Q: What is the target?

A: It is a response regulator from Alphaproteobacteria, or possibly one domain of it.

Q: The binder is a nanobody, and both chains are numbered sequentially.

Target: MARVLVVEDEFVIALNASMLLEDEGMLVDTAYDGAEALEMIVSNPPSLIVTDYMMPVMDGLELITALRRQGWRGPIILATAISEDRLPSNYKGGHDAYISKPYMAGDFVSLVKELLARAGQ

Starting binder: EVQLVESGGGLVQPGGSLRLSCAASGFTVSTSSMAWFRQAPGKEREGVSGIITSSGSTYYADSVKGRFTISSDNAKNTVYLQMNSLRPEDTAVYYCARVLTFEERENSGLIKFYWGKGTLVTVSS

Co-folded model of the target and the binder:
Amino acid sequence: MARVLVVEDEFVIALNASMLLEDEGMLVDTAYDGAEALEMIVSNPPSLIVTDYMMPVMDGLELITALRRQGWRGPIILATAISEDRLPSNYKGGHDAYISKPYMAGDFVSLVKELLARAGQ
Amino acid sequence: EVQLVESGGGLVQPGGSLRLSCAASGFTVSTSSMAWFRQAPGKEREGVSGIITSSGSTYYADSVKGRFTISSDNAKNTVYLQMNSLRPEDTAVYYCARVLTFEERENSGLIKFYWGKGTLVTVSS
């Protein structure tokens, strides 16, 4: 059973994402910011991460960068209202997929399943 | 028809405790996802706690973690919010909510709720 970490500081958005994925039979953990997420990933690596960009303490791009520098290779979805072409120029990538908020439930679930299937090869 | 009736609100001193109840009819709590929200005077309604009944997973806003506990009693079709170590900033009208299913949202990705009528909690210094 795949375990997904949702990194999101807005309660309603985190609850909605958790409901959608749990309805598909996944286990879901949540983290409020990138720093909390990093601690959770180190102690119990998830199968996939969905992270927002704009979060307190450590933002999602900082989280992604830290994870890749530490050698964590699992799939990462960046889910944000910020257009991908407007991300900071000093961010060098590291996410495997991008989805804009607000997203359609079917698109979100399909993207997560697709990345999980690729990783479990 | 769906109805949610909250009770258990009242006046309590800081540091005190209250247990809110949400009696549900028109649907089965144990097969639904439920949440508590609150709205302080002059403020936006905010999420407090949620429970996803398919997994039993519970969720809490940072401001209430460790102090509030959401639970359900399937035999009574009722959801509870146990509120401990209450602070003046917890003063609000507390609303029970049922989260609409994907089908009820007409396949929208946006979360939607059926709202209860609310119960007032006043934490007085």

Where is the site?

A: It centres on the target's helical stretch from F11 to E24, with T30 on a strand and P102 to G106 nearby. All structures and changes in binding here come from computation, not measurement.

Q: Round one pairs I52T with I111V. The binder's I52, in CDR2, rests on the target's L15, S18, M19 and E22, and I111, in CDR3, on V12, L15 and N16. Is this predicted to mature affinity?

A: No, predicted affinity erodes severely, so the starting design remains the parent sequence, the best so far. No reliable pose emerges. Both mutations remove nonpolar surface, which may matter, but their effects cannot be separated.

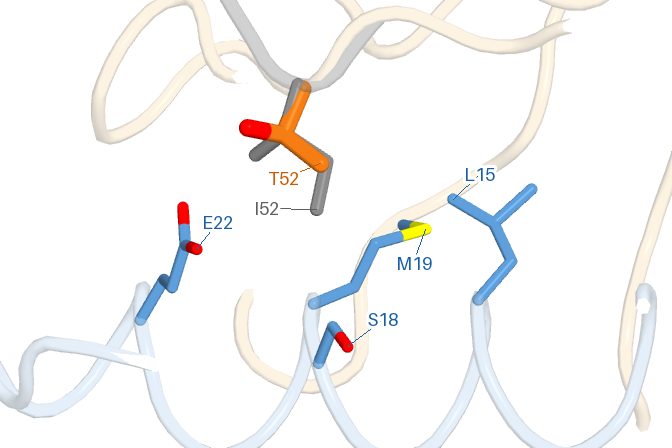
I52T overlaid on the parent's pose, with the old side chain gray, the new one orange and target L15, S18, M19 and E22 blue. Dashes in these pictures mark polar contacts in a single prediction; the description keeps to bonds found in a majority of the models.

Q: Next come R105E and G109W in CDR3. R105 hydrogen-bonds to the target's N16, as does the backbone of G109. Which way does predicted affinity shift?

A: Sharply downward, and both are dropped. The binder cannot be placed with confidence. Charge reversal could be responsible, as could a large ring replacing a flexible glycine.

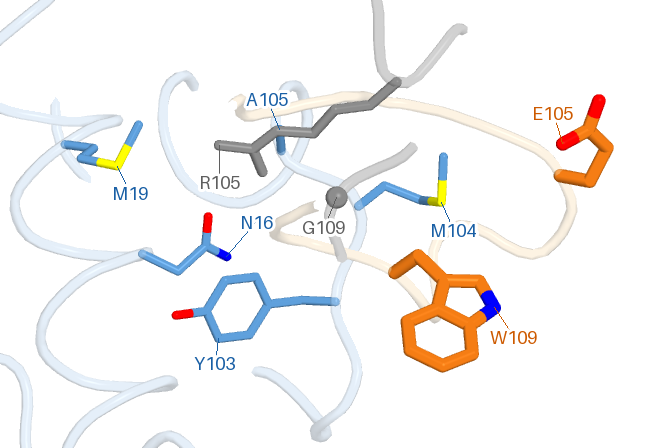
R105E and G109W overlaid on the parent's pose, near target N16, M19 and Y103 to A105.

Q: S33, in CDR1, lies against the target's M19. With S33M, is the modelled complex more or less stable?

A: Less stable, so serine stays. The pose is uncertain, but methionine may be too long for the space beside M19.

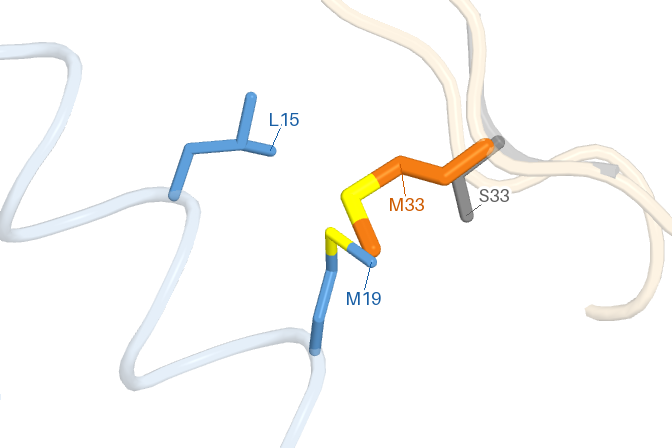
S33M overlaid on the parent's pose, beside target L15 and M19.

Q: Y59, in CDR2, touches the target's L15, S18 and T30 and hydrogen-bonds to S18 and E22. Is the binder expected to be worse than the parent sequence after Y59H?

A: No, it is predicted to bind better, and Y59H is kept. Histidine retains only the L15 contact, but the binder's S54 gains a hydrogen bond to the target's D23, and S55 settles against E22. The smaller ring may let CDR2 seat more comfortably.

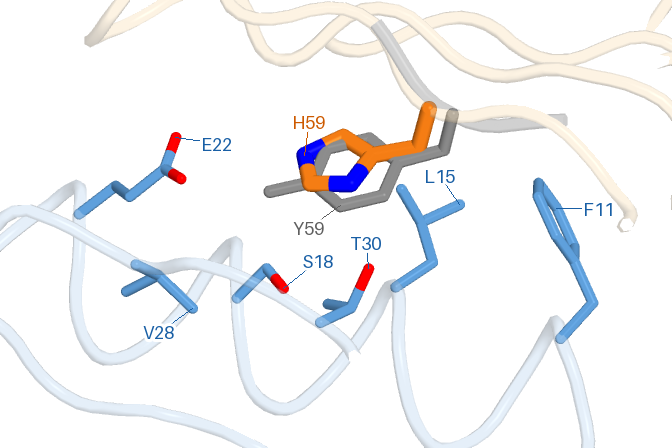
Y59H near target F11, L15, S18, E22 and T30.

Q: Take F102K and R105Q in CDR3. The binder's F102 now has no lasting target contact, while R105 bonds to N16. Do they count as affinity-maturing?

A: Yes, predicted affinity rises, and both join the parent sequence. K102 only grazes the target's L20, and Q105 holds no consistent contact, so the contacts do not explain the gain.

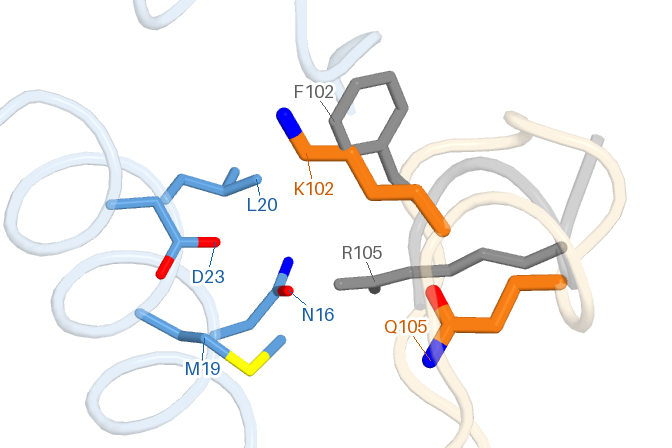
F102K and R105Q near target N16, M19, L20 and D23.

Q: What direction is predicted for G50W with V99L? G50, in CDR2, just brushes the target's F11 and L15, and V99, in CDR3, touches M19.

A: Upward; affinity likely rises, and both carry forward. W50 covers the target's F11, A14, L15 and T30, while L99 reaches L15, N16 and M19. The pose shifts, bringing the binder's A35 and F37 onto F11 and S33 onto M19, while contacts with D23, L15 and E36 are lost from binder positions 54, 59 and 65. The larger side chains probably fill space over a nonpolar patch, though this round cannot divide the credit.

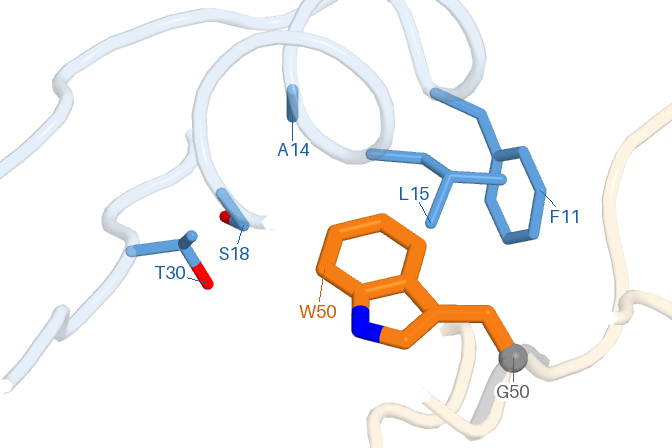
G50W against target F11, A14, L15, S18 and T30.

Q: With the binder's S33 against the target's M19, does S33A make the modelled complex more or less stable?

A: More stable, and it enters the parent sequence. Alanine keeps the M19 contact, and the binder's I111 gains contacts with V12 and I13. Given the S33M result, this spot seems to suit something small, and shedding a hydroxyl plausibly helps beside a greasy methionine.

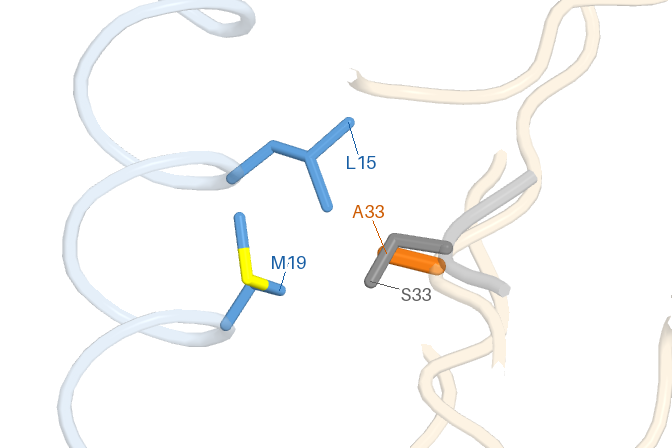
S33A beside target L15 and M19.

Q: Consider W50P with F113L. W50 spans the target's F11, A14, L15 and T30, and F113, in CDR3, meets V12 and L15. Is this a worse binder in the predictions?

A: Yes, far worse, and neither is kept. P50 reaches only F11 and L15, and L113 only V12. The binder's S57 also loses its hydrogen bond to E22. Removing both aromatic rings probably leaves the nonpolar patch poorly covered, and proline may strain the strand.

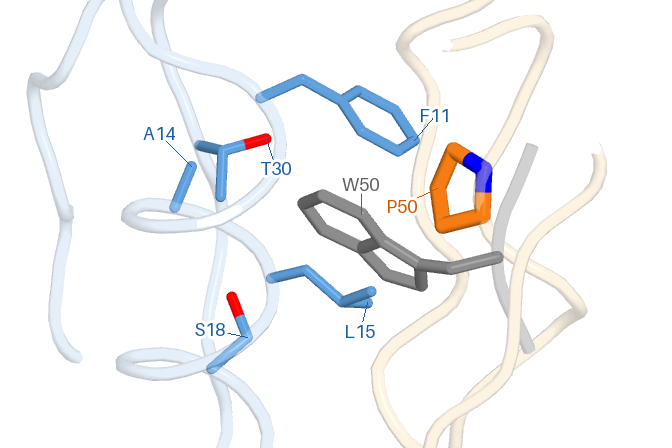
W50P near target F11, A14, L15, S18 and T30.

Q: T101, in CDR3, makes only glancing contact with the target's M19. Would T101I be expected to mature affinity?

A: No, predicted affinity erodes, so threonine stays. Isoleucine does reach M19, L20 and D23, but the pose moves. Despite gains elsewhere, the binder's A35, I52 and L99 lose contact with F11, L15 and N16, respectively. The extra contact seems to cost the central fit.

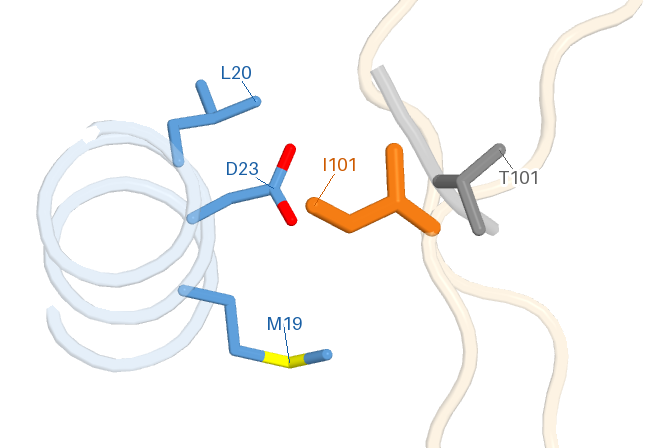
T101I near target M19, L20 and D23.

Q: L99 lies on the target's L15, N16 and M19, and I111 on V12, I13 and N16. Where do L99Y and I111M send predicted affinity?

A: Steeply downward, and the parent sequence stands. Y99 keeps leucine's partners and adds a hydrogen bond to N16, but M111 makes no stable contact. The binder's Q105 loses the bond to N16 it has in the parent, and K102 leaves L20. Tyrosine may crowd the loop, although either mutation could be responsible.

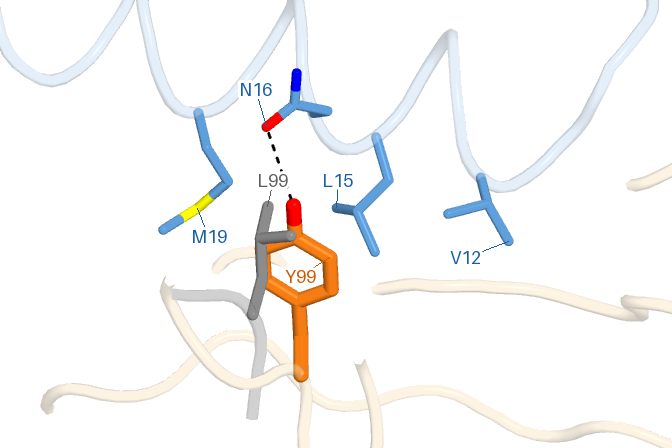
L99Y near target V12, L15, N16 and M19.

Q: The binder's G109 skims the target's P102, Y103 and M104, and F113 touches V12 and L15. How stable is the modelled complex with G109F and F113Y?

A: Less stable, so both are discarded. F109 lies against that target loop and Y113 keeps the same partners, while the binder's A35 loses F11. Lost glycine flexibility or a hydroxyl in nonpolar surroundings might outweigh the added contact.

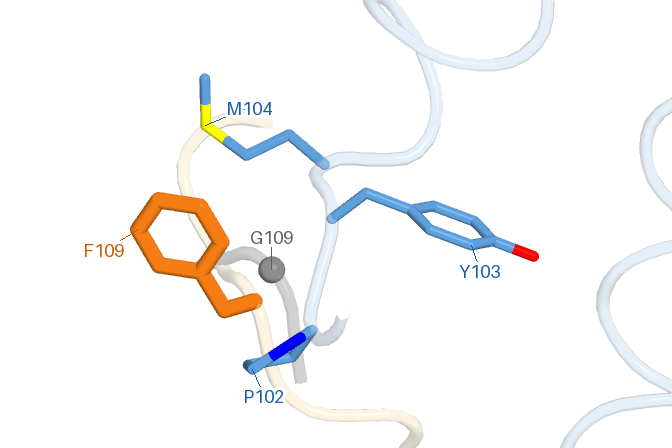
G109F beside target P102, Y103 and M104.

Q: W50G restores the original glycine where tryptophan meets the target's F11, A14, L15 and T30. Is predicted binding worse than for the parent sequence?

A: Yes, it is predicted to bind worse, and W50 stays. Glycine hardly reaches F11 and L15, and the binder's A35 and H59 lose F11 too. This isolates tryptophan's contribution and suggests that its broad ring anchors the surrounding contacts.

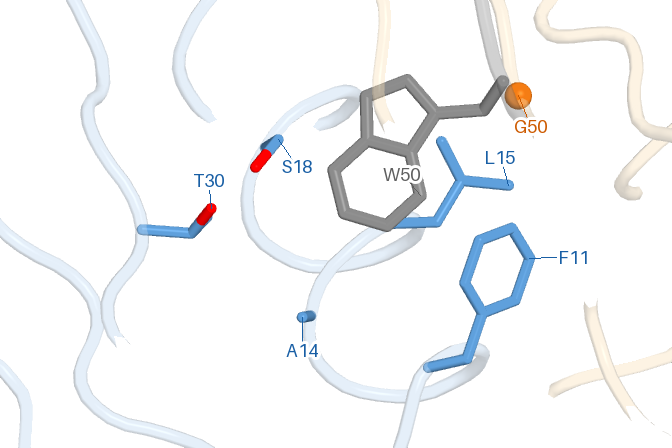
W50G near target F11, A14, L15, S18 and T30.

Q: Now take T101V with I111A. T101 brushes the target's M19, and I111 contacts V12, I13 and N16. Is this predicted to be a maturing change?

A: No, computed affinity falls, and neither is retained. V101 has no persistent contact, A111 keeps only N16, and the binder's L99 loses N16. As with T101I, losing threonine's hydroxyl may matter, but the accompanying mutation clouds that inference.

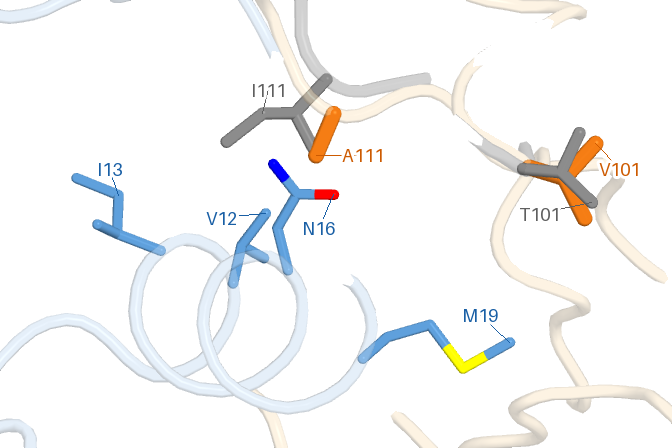
T101V and I111A near target V12, I13, N16 and M19.

Q: N107H is also paired with I111A. The binder's N107, in CDR3, lightly touches the target's M104, and I111 has the same partners as before. Which way is affinity expected to move?

A: Neither way; it is likely about unchanged, and the parent sequence stands. H107 makes no regular contact, and A111 again keeps only N16. Isoleucine's reach to V12 and I13 therefore looks dispensable, unless histidine compensates. That points tentatively to T101V in the previous round.

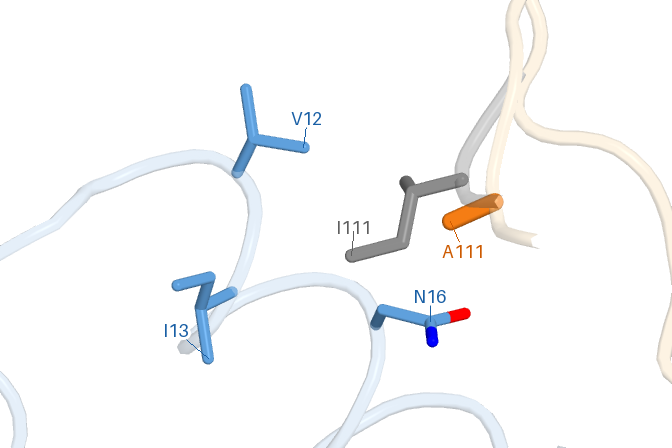
I111A near target V12, I13 and N16.

Q: W50 covers the target's F11, A14, L15 and T30, and the binder's Q105 hydrogen-bonds to N16. With W50I and Q105V, is the modelled complex more or less stable?

A: Much less stable, and both are dropped. No trustworthy pose is found. Isoleucine lacks tryptophan's flat face and valine's side chain cannot hydrogen-bond, so either loss could contribute.

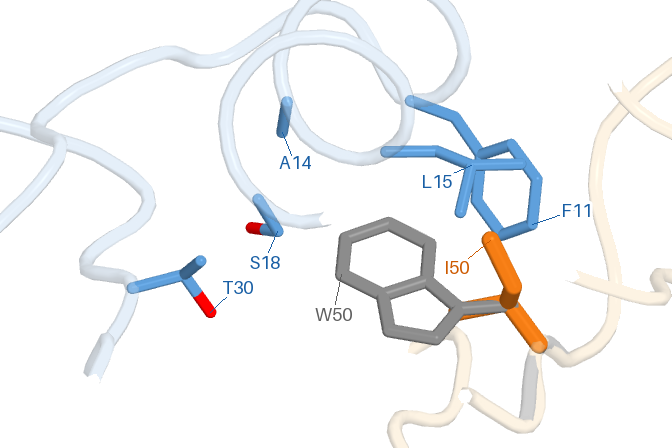
W50I overlaid on the parent's pose, near target F11, A14, L15, S18 and T30.

Q: A33 touches the target's M19, and I111 touches V12, I13 and N16. Do A33W and I111H give a worse predicted binder?

A: Yes, much worse, so neither is adopted. W33 spreads over the target's L15, S18, M19 and E22, while the binder's I52 loses L15 and S18, and H111 finds no steady partner. Tryptophan seems to displace its neighbour, consistent with limited room at 33, though I111H may share the blame.

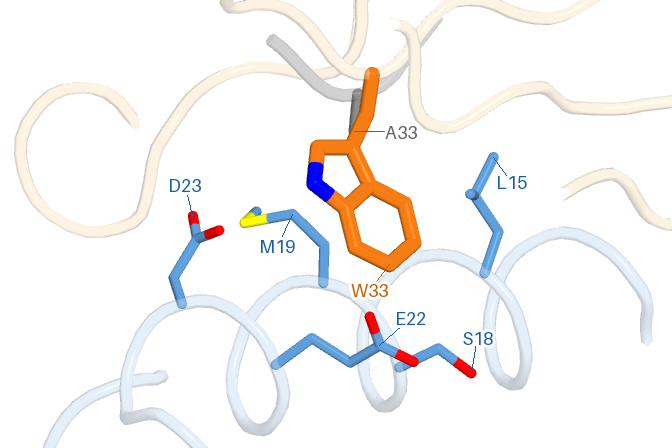
A33W against target L15, S18, M19, E22 and D23.

Q: Which design is best overall?

A: The one from round seven, carrying S33A, G50W, Y59H, V99L, F102K and R105Q. It is predicted to bind far better than the start, with a confidently modelled interface.

Final binder: EVQLVESGGGLVQPGGSLRLSCAASGFTVSTSAMAWFRQAPGKEREGVSWIITSSGSTHYADSVKGRFTISSDNAKNTVYLQMNSLRPEDTAVYYCARLLTKEEQENSGLIKFYWGKGTLVTVSS

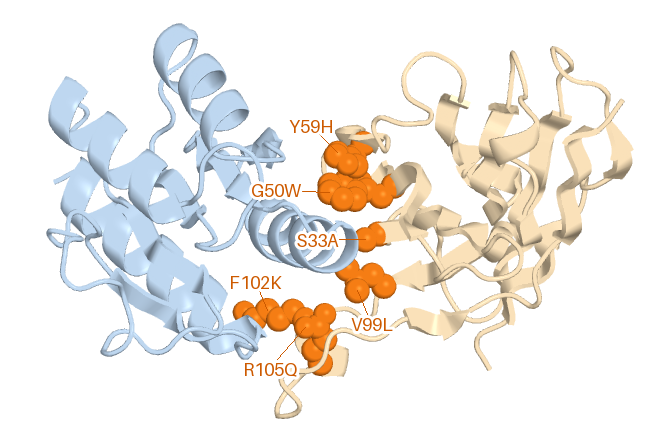
The final complex, with the target pale blue, the binder pale orange and side chains that differ from the start as orange spheres.

Q: What does this target want from a binder?

A: The predictions favor nonpolar cover for the target's F11, V12, L15 and M19. The best-supported choices in the binder are a broad tryptophan at 50, a small alanine at 33 and histidine over tyrosine at 59. I52, L99 and F113 extend that cover, although they are changed only in pairs, and position 111 appears to tolerate alanine.

At the polar rim of the model, the binder's S55 and S57 hydrogen-bond to the target's E22, S54 to D23 and Q105 to N16, while K102 forms a salt bridge with E24. The predictions argue against bulk at binder position 33, a smaller residue at 50 and a purely nonpolar replacement for T101, and less certainly against aromatics at 109. Extra contacts are not favored when they unseat the binder from the central helix.